# Nanobody substitutions against a bacterial metal-sulfur cluster assembly factor

The target, a bacterial metal-sulfur cluster assembly factor, ended in a tryptophan, whose broad indole ring lay against several side chains of the starting nanobody. Every structure and binding effect described here was computed, and none was measured.

Target sequence: MVDKEKVITALRDVYDPEIGVNVVDLGLIKELKIDNDNVTVDMVLTIPGCPLREYMISQVRETVESVEGVKSVTVNLLDDVWSW

Starting nanobody: QVQLVESGGGLVQAGGSLRLACIASGRTDNIVAMAWFRQAPGKEREFVAAIFRREGVAYYGESVKGRFTISRDNAKNTVYLQMNRLKPEDTAVYFCAAREVILGDSGVLEETIFWGQGTQVTVSS

Numbering ran sequentially along each chain, without an antibody numbering scheme. Every substitution was in the binder, and each round was compared with the reference, the best design up to that point.

## Ala35 to Leu, Leu103 to Ala, Val108 to Lys, Leu109 to Asp

Ala35 touched target Trp84. In CDR3, Leu103 lay against target Lys4, Glu5 and Ile8, Val108 against Glu31, and Leu109 against Ile8, Ile29 and Lys30. Predicted binding versus the reference: far weaker. No reliable pose emerged. Shrinking one leucine and charging the other plausibly stripped the nonpolar cover from target Ile8.

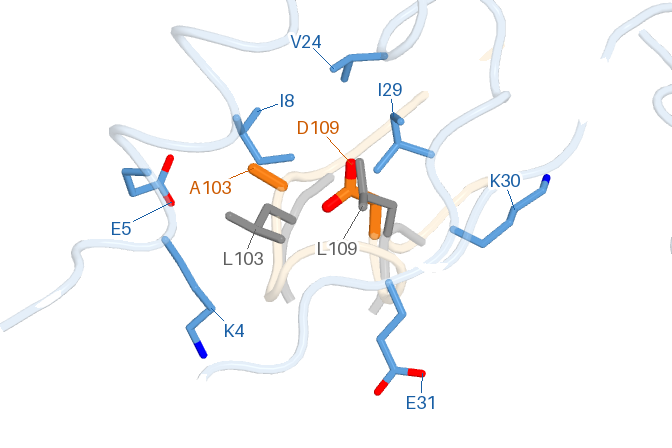
Leu109 to Asp and Leu103 to Ala, overlaid on the earlier pose near target Ile8 and Ile29, with old side chains gray, new ones orange and target residues blue. These views use one predicted model apiece and draw its polar contacts as dashes; only those that persist from model to model count as bonds in the text.

## Arg99 to Gln, Leu103 to Tyr

Arg99 hydrogen-bonded to the backbone of target Asp25 and Leu26 and touched Trp84; Leu103 met the helix bearing target Ile8. For this variant, predicted affinity fell. Gln99 lost those bonds and only grazed Trp84. Tyr103 bonded to the target's Ile29 backbone, but binder Leu109 lost contact with Ile8 and Ile29, suggesting that the ring had displaced it.

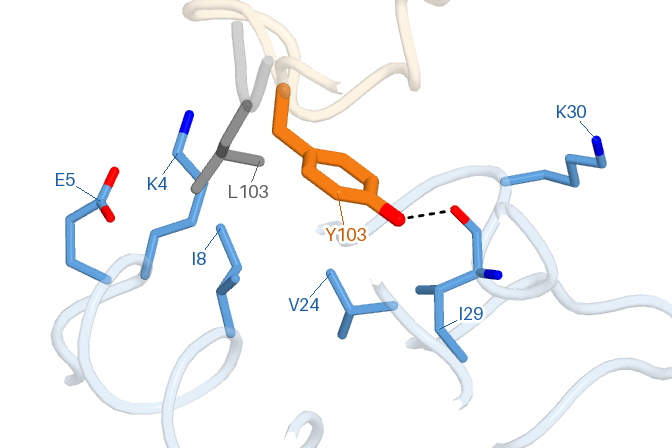
Leu103 to Tyr near target Lys4, Glu5, Ile8 and Ile29.

## Val101 to Tyr, Leu109 to Phe

Val101 skimmed target Val24 and Asp25, while Leu109 covered target Ile8, Ile29 and Lys30. The substitutions reduced predicted affinity. Tyr101 bonded to the backbone of target Gly27 and Ile29, and Phe109 additionally reached Val24. However, binder Glu111 lost its salt bridge to target Lys30, so the added bulk may have shifted CDR3.

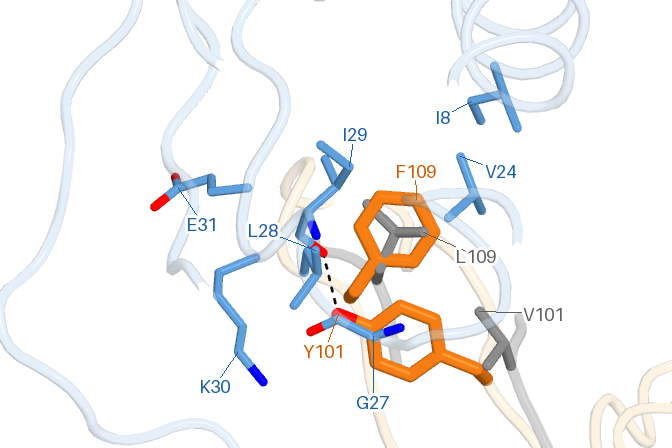
Leu109 to Phe and Val101 to Tyr near target Ile8, Val24, Gly27 and Ile29.

## Glu55 to Arg, Tyr59 to His, Asp105 to Gly, Gly107 to Phe

In CDR2, Glu55 hydrogen-bonded to target Asn22, and Tyr59 brushed Ile19. The backbones of Asp105 and Gly107 bonded to target Lys4 and Leu32, respectively. This sequence was predicted to bind far more loosely. The complex could not be modelled with confidence. Reversing the charge beside Asn22 and replacing a flexible glycine were both plausible causes.

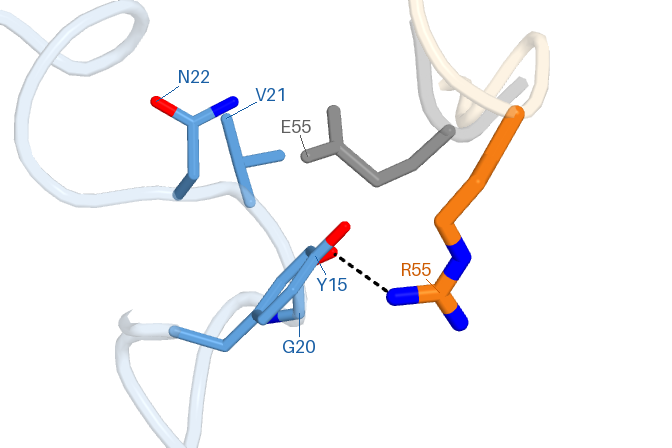
Glu55 to Arg near target Tyr15, Val21 and Asn22.

## Val32 to Arg, Arg54 to Ile, Ser106 to Tyr, Glu111 to Thr

Val32 touched target Asp25, and Ser106 was peripheral. Arg54 and Glu111 formed salt bridges with target Asp13 and Lys30, respectively. Computed binding against the reference: much weaker. Both bridges disappeared, Arg32 sat near the like-charged target Arg12, and binder Leu109 lost its backbone bond to Lys30. Poorer charge matching probably contributed.

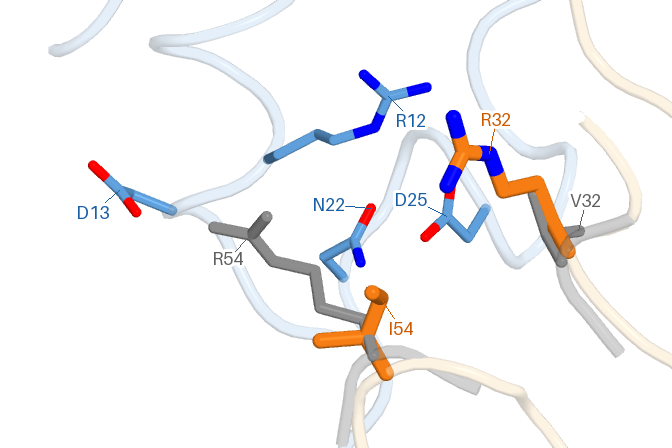
Arg54 to Ile and Val32 to Arg near target Arg12, Asp13 and Asp25.

## Leu109 to Gln

Leu109 rested on target Ile8, Ile29 and Lys30, pairing backbones with the last. For the Gln109 variant, predicted affinity dropped. Glutamine bonded to the Ile29 backbone but lost the packing and the pairing. This isolated substitution suggested that a polar amide was a poor replacement for hydrocarbon against the target's isoleucines.

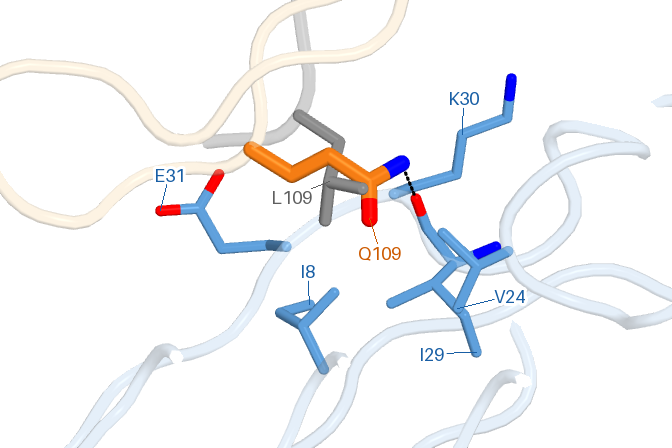
Leu109 to Gln near target Ile8, Ile29 and Lys30.

## Arg54 to Gln, Gly107 to Asp

Arg54 paired with target Asp13, and Gly107 made a backbone hydrogen bond with target Leu32. The substitutions sharply reduced predicted affinity. Neutral Gln54 lost the salt bridge, Asp107 touched target Lys33 instead of Leu32, and binder Leu109 let go of Lys30. CDR3 had apparently slipped along the target strand.

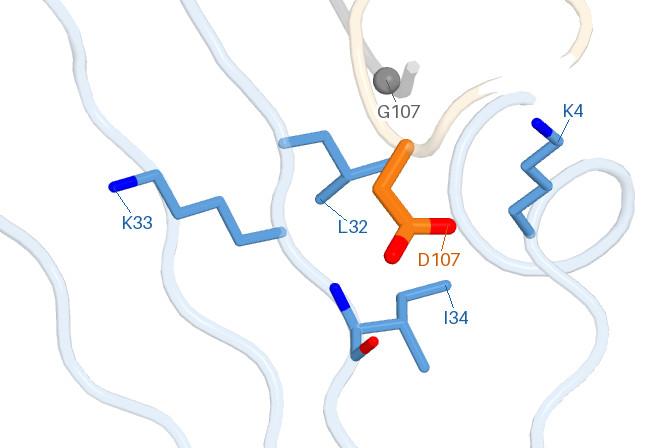
Gly107 to Asp near target Lys4, Leu32 and Lys33.

## Val57 to Leu, Leu103 to Gly

Val57 touched target Val21, and Leu103 covered target Lys4, Glu5 and Ile8. The resulting sequence was expected to bind much more loosely. Leu57 added target Gly20, but Gly103 hardly reached Ile8, and CDR3 lost its backbone bonds to target Lys4 and Lys30. Leu103 may have been bracing the whole loop.

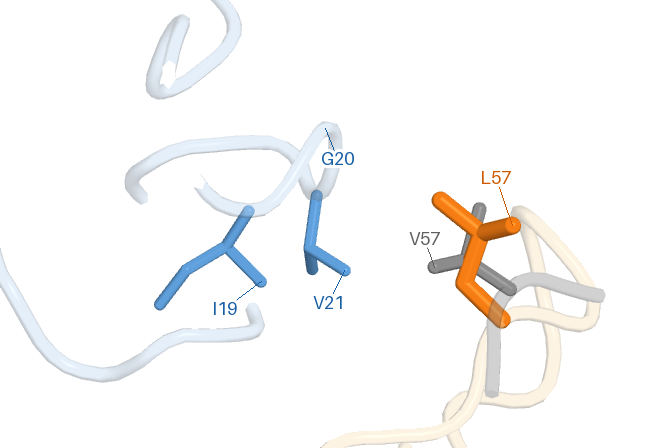
Val57 to Leu near target Ile19, Gly20 and Val21.

## Phe52 to Met, Leu103 to His, Gly107 to Trp, Glu111 to Phe

Phe52 lay on target Val21, Asp25 and Leu26. Leu103, Gly107 and Glu111 engaged target Ile8, Leu32 and Lys30, respectively. Predicted binding relative to the reference: far weaker. No dependable pose was found. Packing, backbone pairing and a salt bridge were all put at risk together, so no single cause could be assigned.

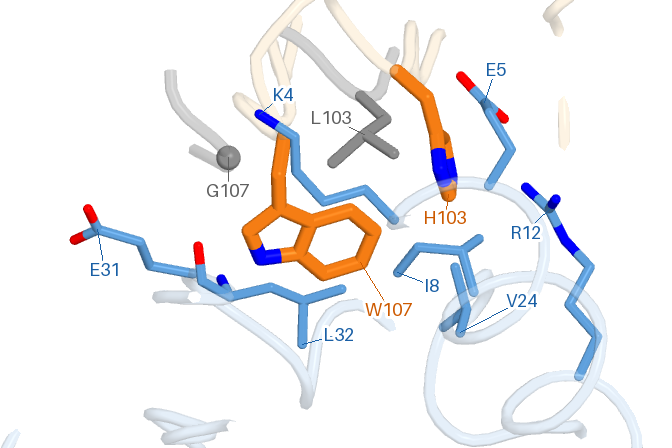
Gly107 to Trp and Leu103 to His, overlaid on the earlier pose near target Lys4, Ile8 and Leu32.

## Arg99 to Lys

Arg99 bonded to the backbone of target Asp25 and Leu26, beside Trp84. For the Lys99 variant, predicted affinity rose, and it became the reference. Lysine kept the positive charge and the same partners, so the contacts did not explain the gain. Its slimmer tip may have fitted more easily.

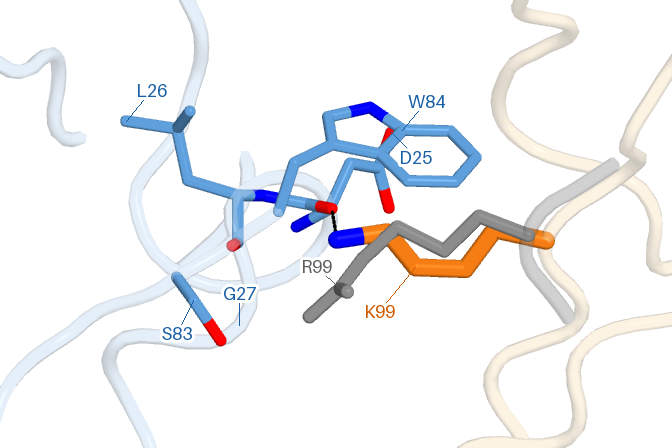
Arg99 to Lys near target Asp25, Leu26 and Trp84.

## Ala33 to Ser, Val108 to Lys

Ala33 in CDR1 touched target Trp84, and Val108 touched target Glu31. The substitutions enhanced predicted affinity, and both were carried forward. Ser33 added a hydrogen bond to Trp84 with little extra bulk. Lys108 placed a complementary charge by Glu31, though no salt bridge appeared. Either could have helped, even as binder Lys99 lost its hydrogen bonds to the target backbone.

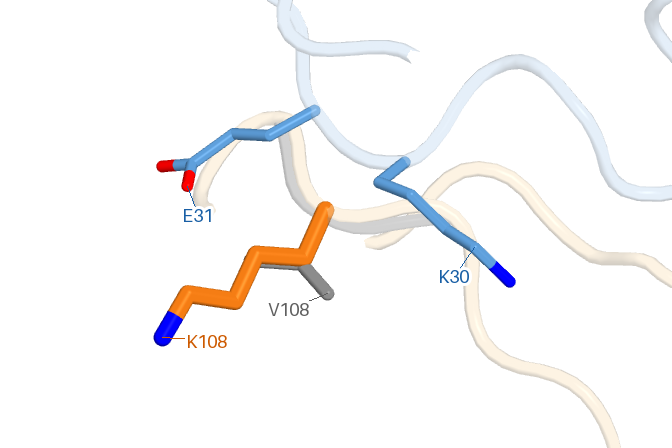
Val108 to Lys near target Lys30 and Glu31.

## Asn30 to Asp, Phe52 to Trp

Asn30 had no lasting target contact, while Phe52 now touched target Val21, Leu26 and Trp84. This sequence was predicted to bind about as tightly as the reference, which stayed. Asp30 remained unengaged. Trp52 added target Ile19 and a bond to the Asp25 backbone, but these extra contacts brought no evident net gain.

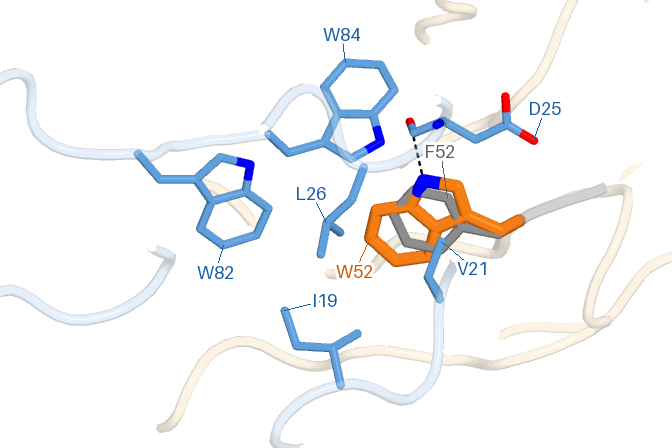
Phe52 to Trp near target Ile19, Val21, Asp25 and Leu26.

## Phe52 to Trp, Arg53 to Leu

Phe52 sat among target Val21, Leu26 and Trp84; Arg53 had no stable partner on the target. Predicted binding versus the reference: about equivalent, so neither substitution was kept. Trp52 again bonded to target Asp25 and this time reached Trp82. Binder Arg54 lost its bridge to target Asp13, possibly offsetting any benefit.

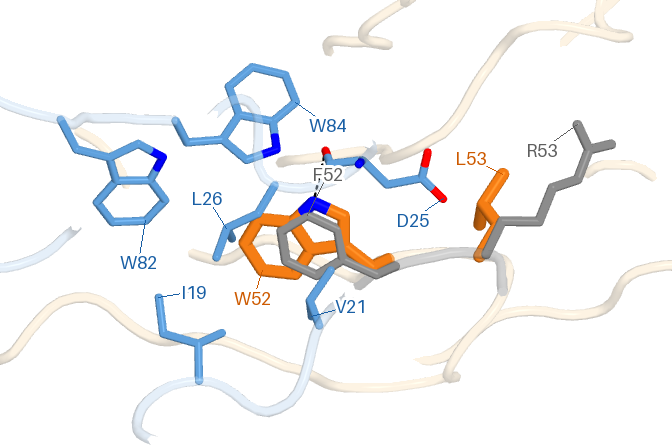
Phe52 to Trp and Arg53 to Leu near target Asp25, Trp82 and Trp84.

## Ser33 to Leu, Ser106 to Tyr

Ser33 hydrogen-bonded to target Trp84, while Ser106 grazed target Lys4, Glu31 and Leu32. For this variant, predicted affinity fell steeply. Tyr106 stayed peripheral. Leu33 touched Trp84 without the hydrogen bond, and binder Ala35 and Phe37 lost contact with it, suggesting that leucine had crowded the indole out of its pocket.

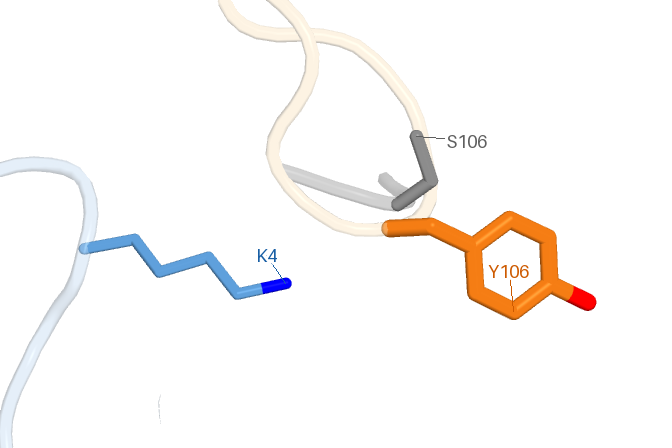
Ser106 to Tyr near target Lys4.

## Phe52 to Pro, Leu109 to Phe

Phe52 covered target Val21, Leu26 and Trp84, and Leu109 covered target Ile8, Ile29 and Lys30. The substitutions greatly reduced predicted affinity. Phe109 preserved the leucine's contacts, but Pro52 kept only Val21. Binder Arg54 lost its salt bridge and Glu55 lost packing, pointing to a proline-distorted CDR2 as the likelier cause.

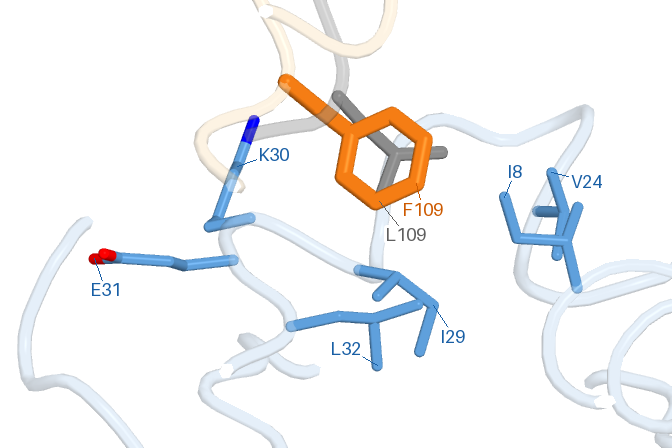
Leu109 to Phe near target Ile8, Ile29 and Lys30.

## Met34 to Arg, Phe52 to Trp, Val101 to Ile, Gly104 to Leu

Phe52 lay against target Val21, Leu26 and Trp84. The others were marginal: Met34 near target Trp84, Val101 near Asp25 and Gly104 near Lys4. This sequence was predicted to bind more tightly and became the reference. Trp52 gained target Ile19 and the Asp25 backbone bond, Ile101 settled against Asp25, and Arg34 and Leu104 stayed marginal. Since earlier Trp52 variants had come out level, the gain could not be credited to tryptophan alone.

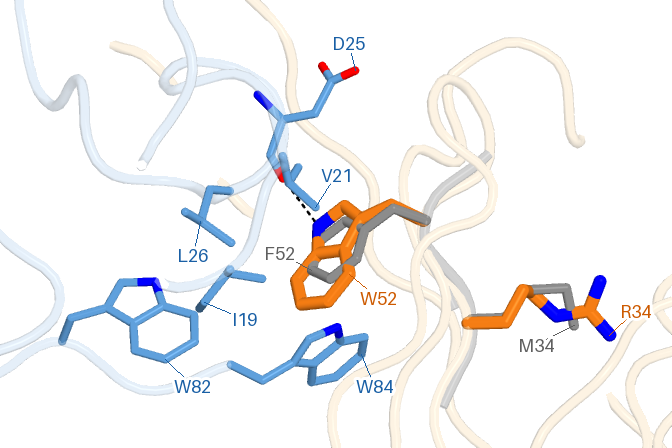
Phe52 to Trp and Met34 to Arg near target Ile19, Asp25 and Trp84.

## Ala50 to Phe, Trp52 to Arg, Val57 to Gln, Lys99 to Val

Ala50, Trp52 and Lys99 all touched target Trp84, while Trp52 and Val57 covered target Ile19 and Val21. Predicted binding against the reference: far weaker. No trustworthy pose resulted. Phe50 may have filled the space Trp84 needed, while Arg52 and Gln57 brought polar groups to a hydrophobic patch.

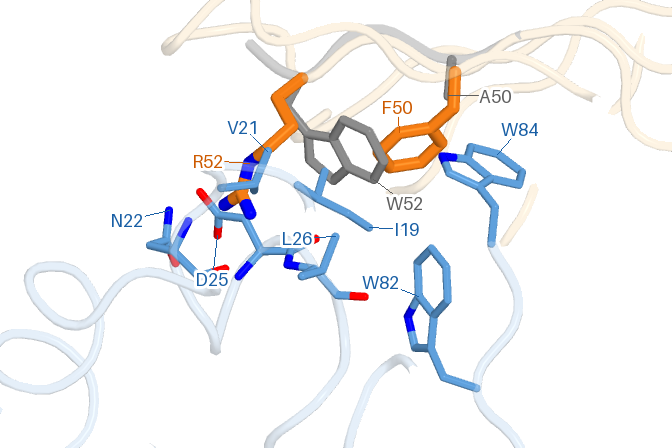
Trp52 to Arg and Ala50 to Phe, overlaid on the earlier pose near target Ile19, Val21 and Trp84.

## The final design

The best design carried Ala33 to Ser, Met34 to Arg, Phe52 to Trp, Arg99 to Lys, Val101 to Ile, Gly104 to Leu and Val108 to Lys. It was predicted to bind far more strongly than the start, with a confidently modelled interface.

Final sequence: QVQLVESGGGLVQAGGSLRLACIASGRTDNIVSRAWFRQAPGKEREFVAAIWRREGVAYYGESVKGRFTISRDNAKNTVYLQMNRLKPEDTAVYFCAAKEIILLDSGKLEETIFWGQGTQVTVSS

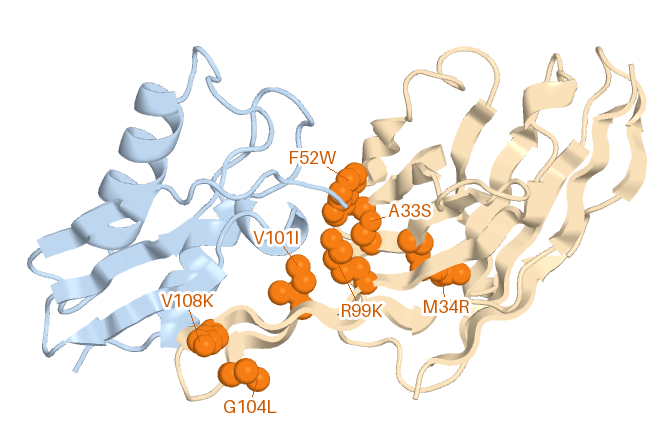
The final complex, with the target pale blue, the binder pale orange and side chains differing from the start as orange spheres.

## What the target wanted from a binder

The predictions favored a roomy pocket for target Trp84, with small side chains at binder positions 33, 35 and 50, phenylalanines at 37 and 47, and lysine over arginine at 99. Ser33 supplied a hydrogen bond. Next door, an aromatic ring at 52 and valine at 57 suited the hydrophobic patch of target Ile19, Val21 and Leu26.

Along CDR3, they favored leucines at 103 and 109 over target Ile8, with Gly107 and Leu109 pairing backbones with target Leu32 and Lys30. The preferred polar partners were binder Arg54 for target Asp13, Glu55 for Asn22 and Glu111 for Lys30.

Designs were predicted to fare worse when they crowded the Trp84 pocket, put proline at 52, replaced either leucine or Gly107, or removed those charged partners. Most of this evidence came from combined substitutions; only the preferences for Lys99 over arginine and Leu109 over glutamine were isolated.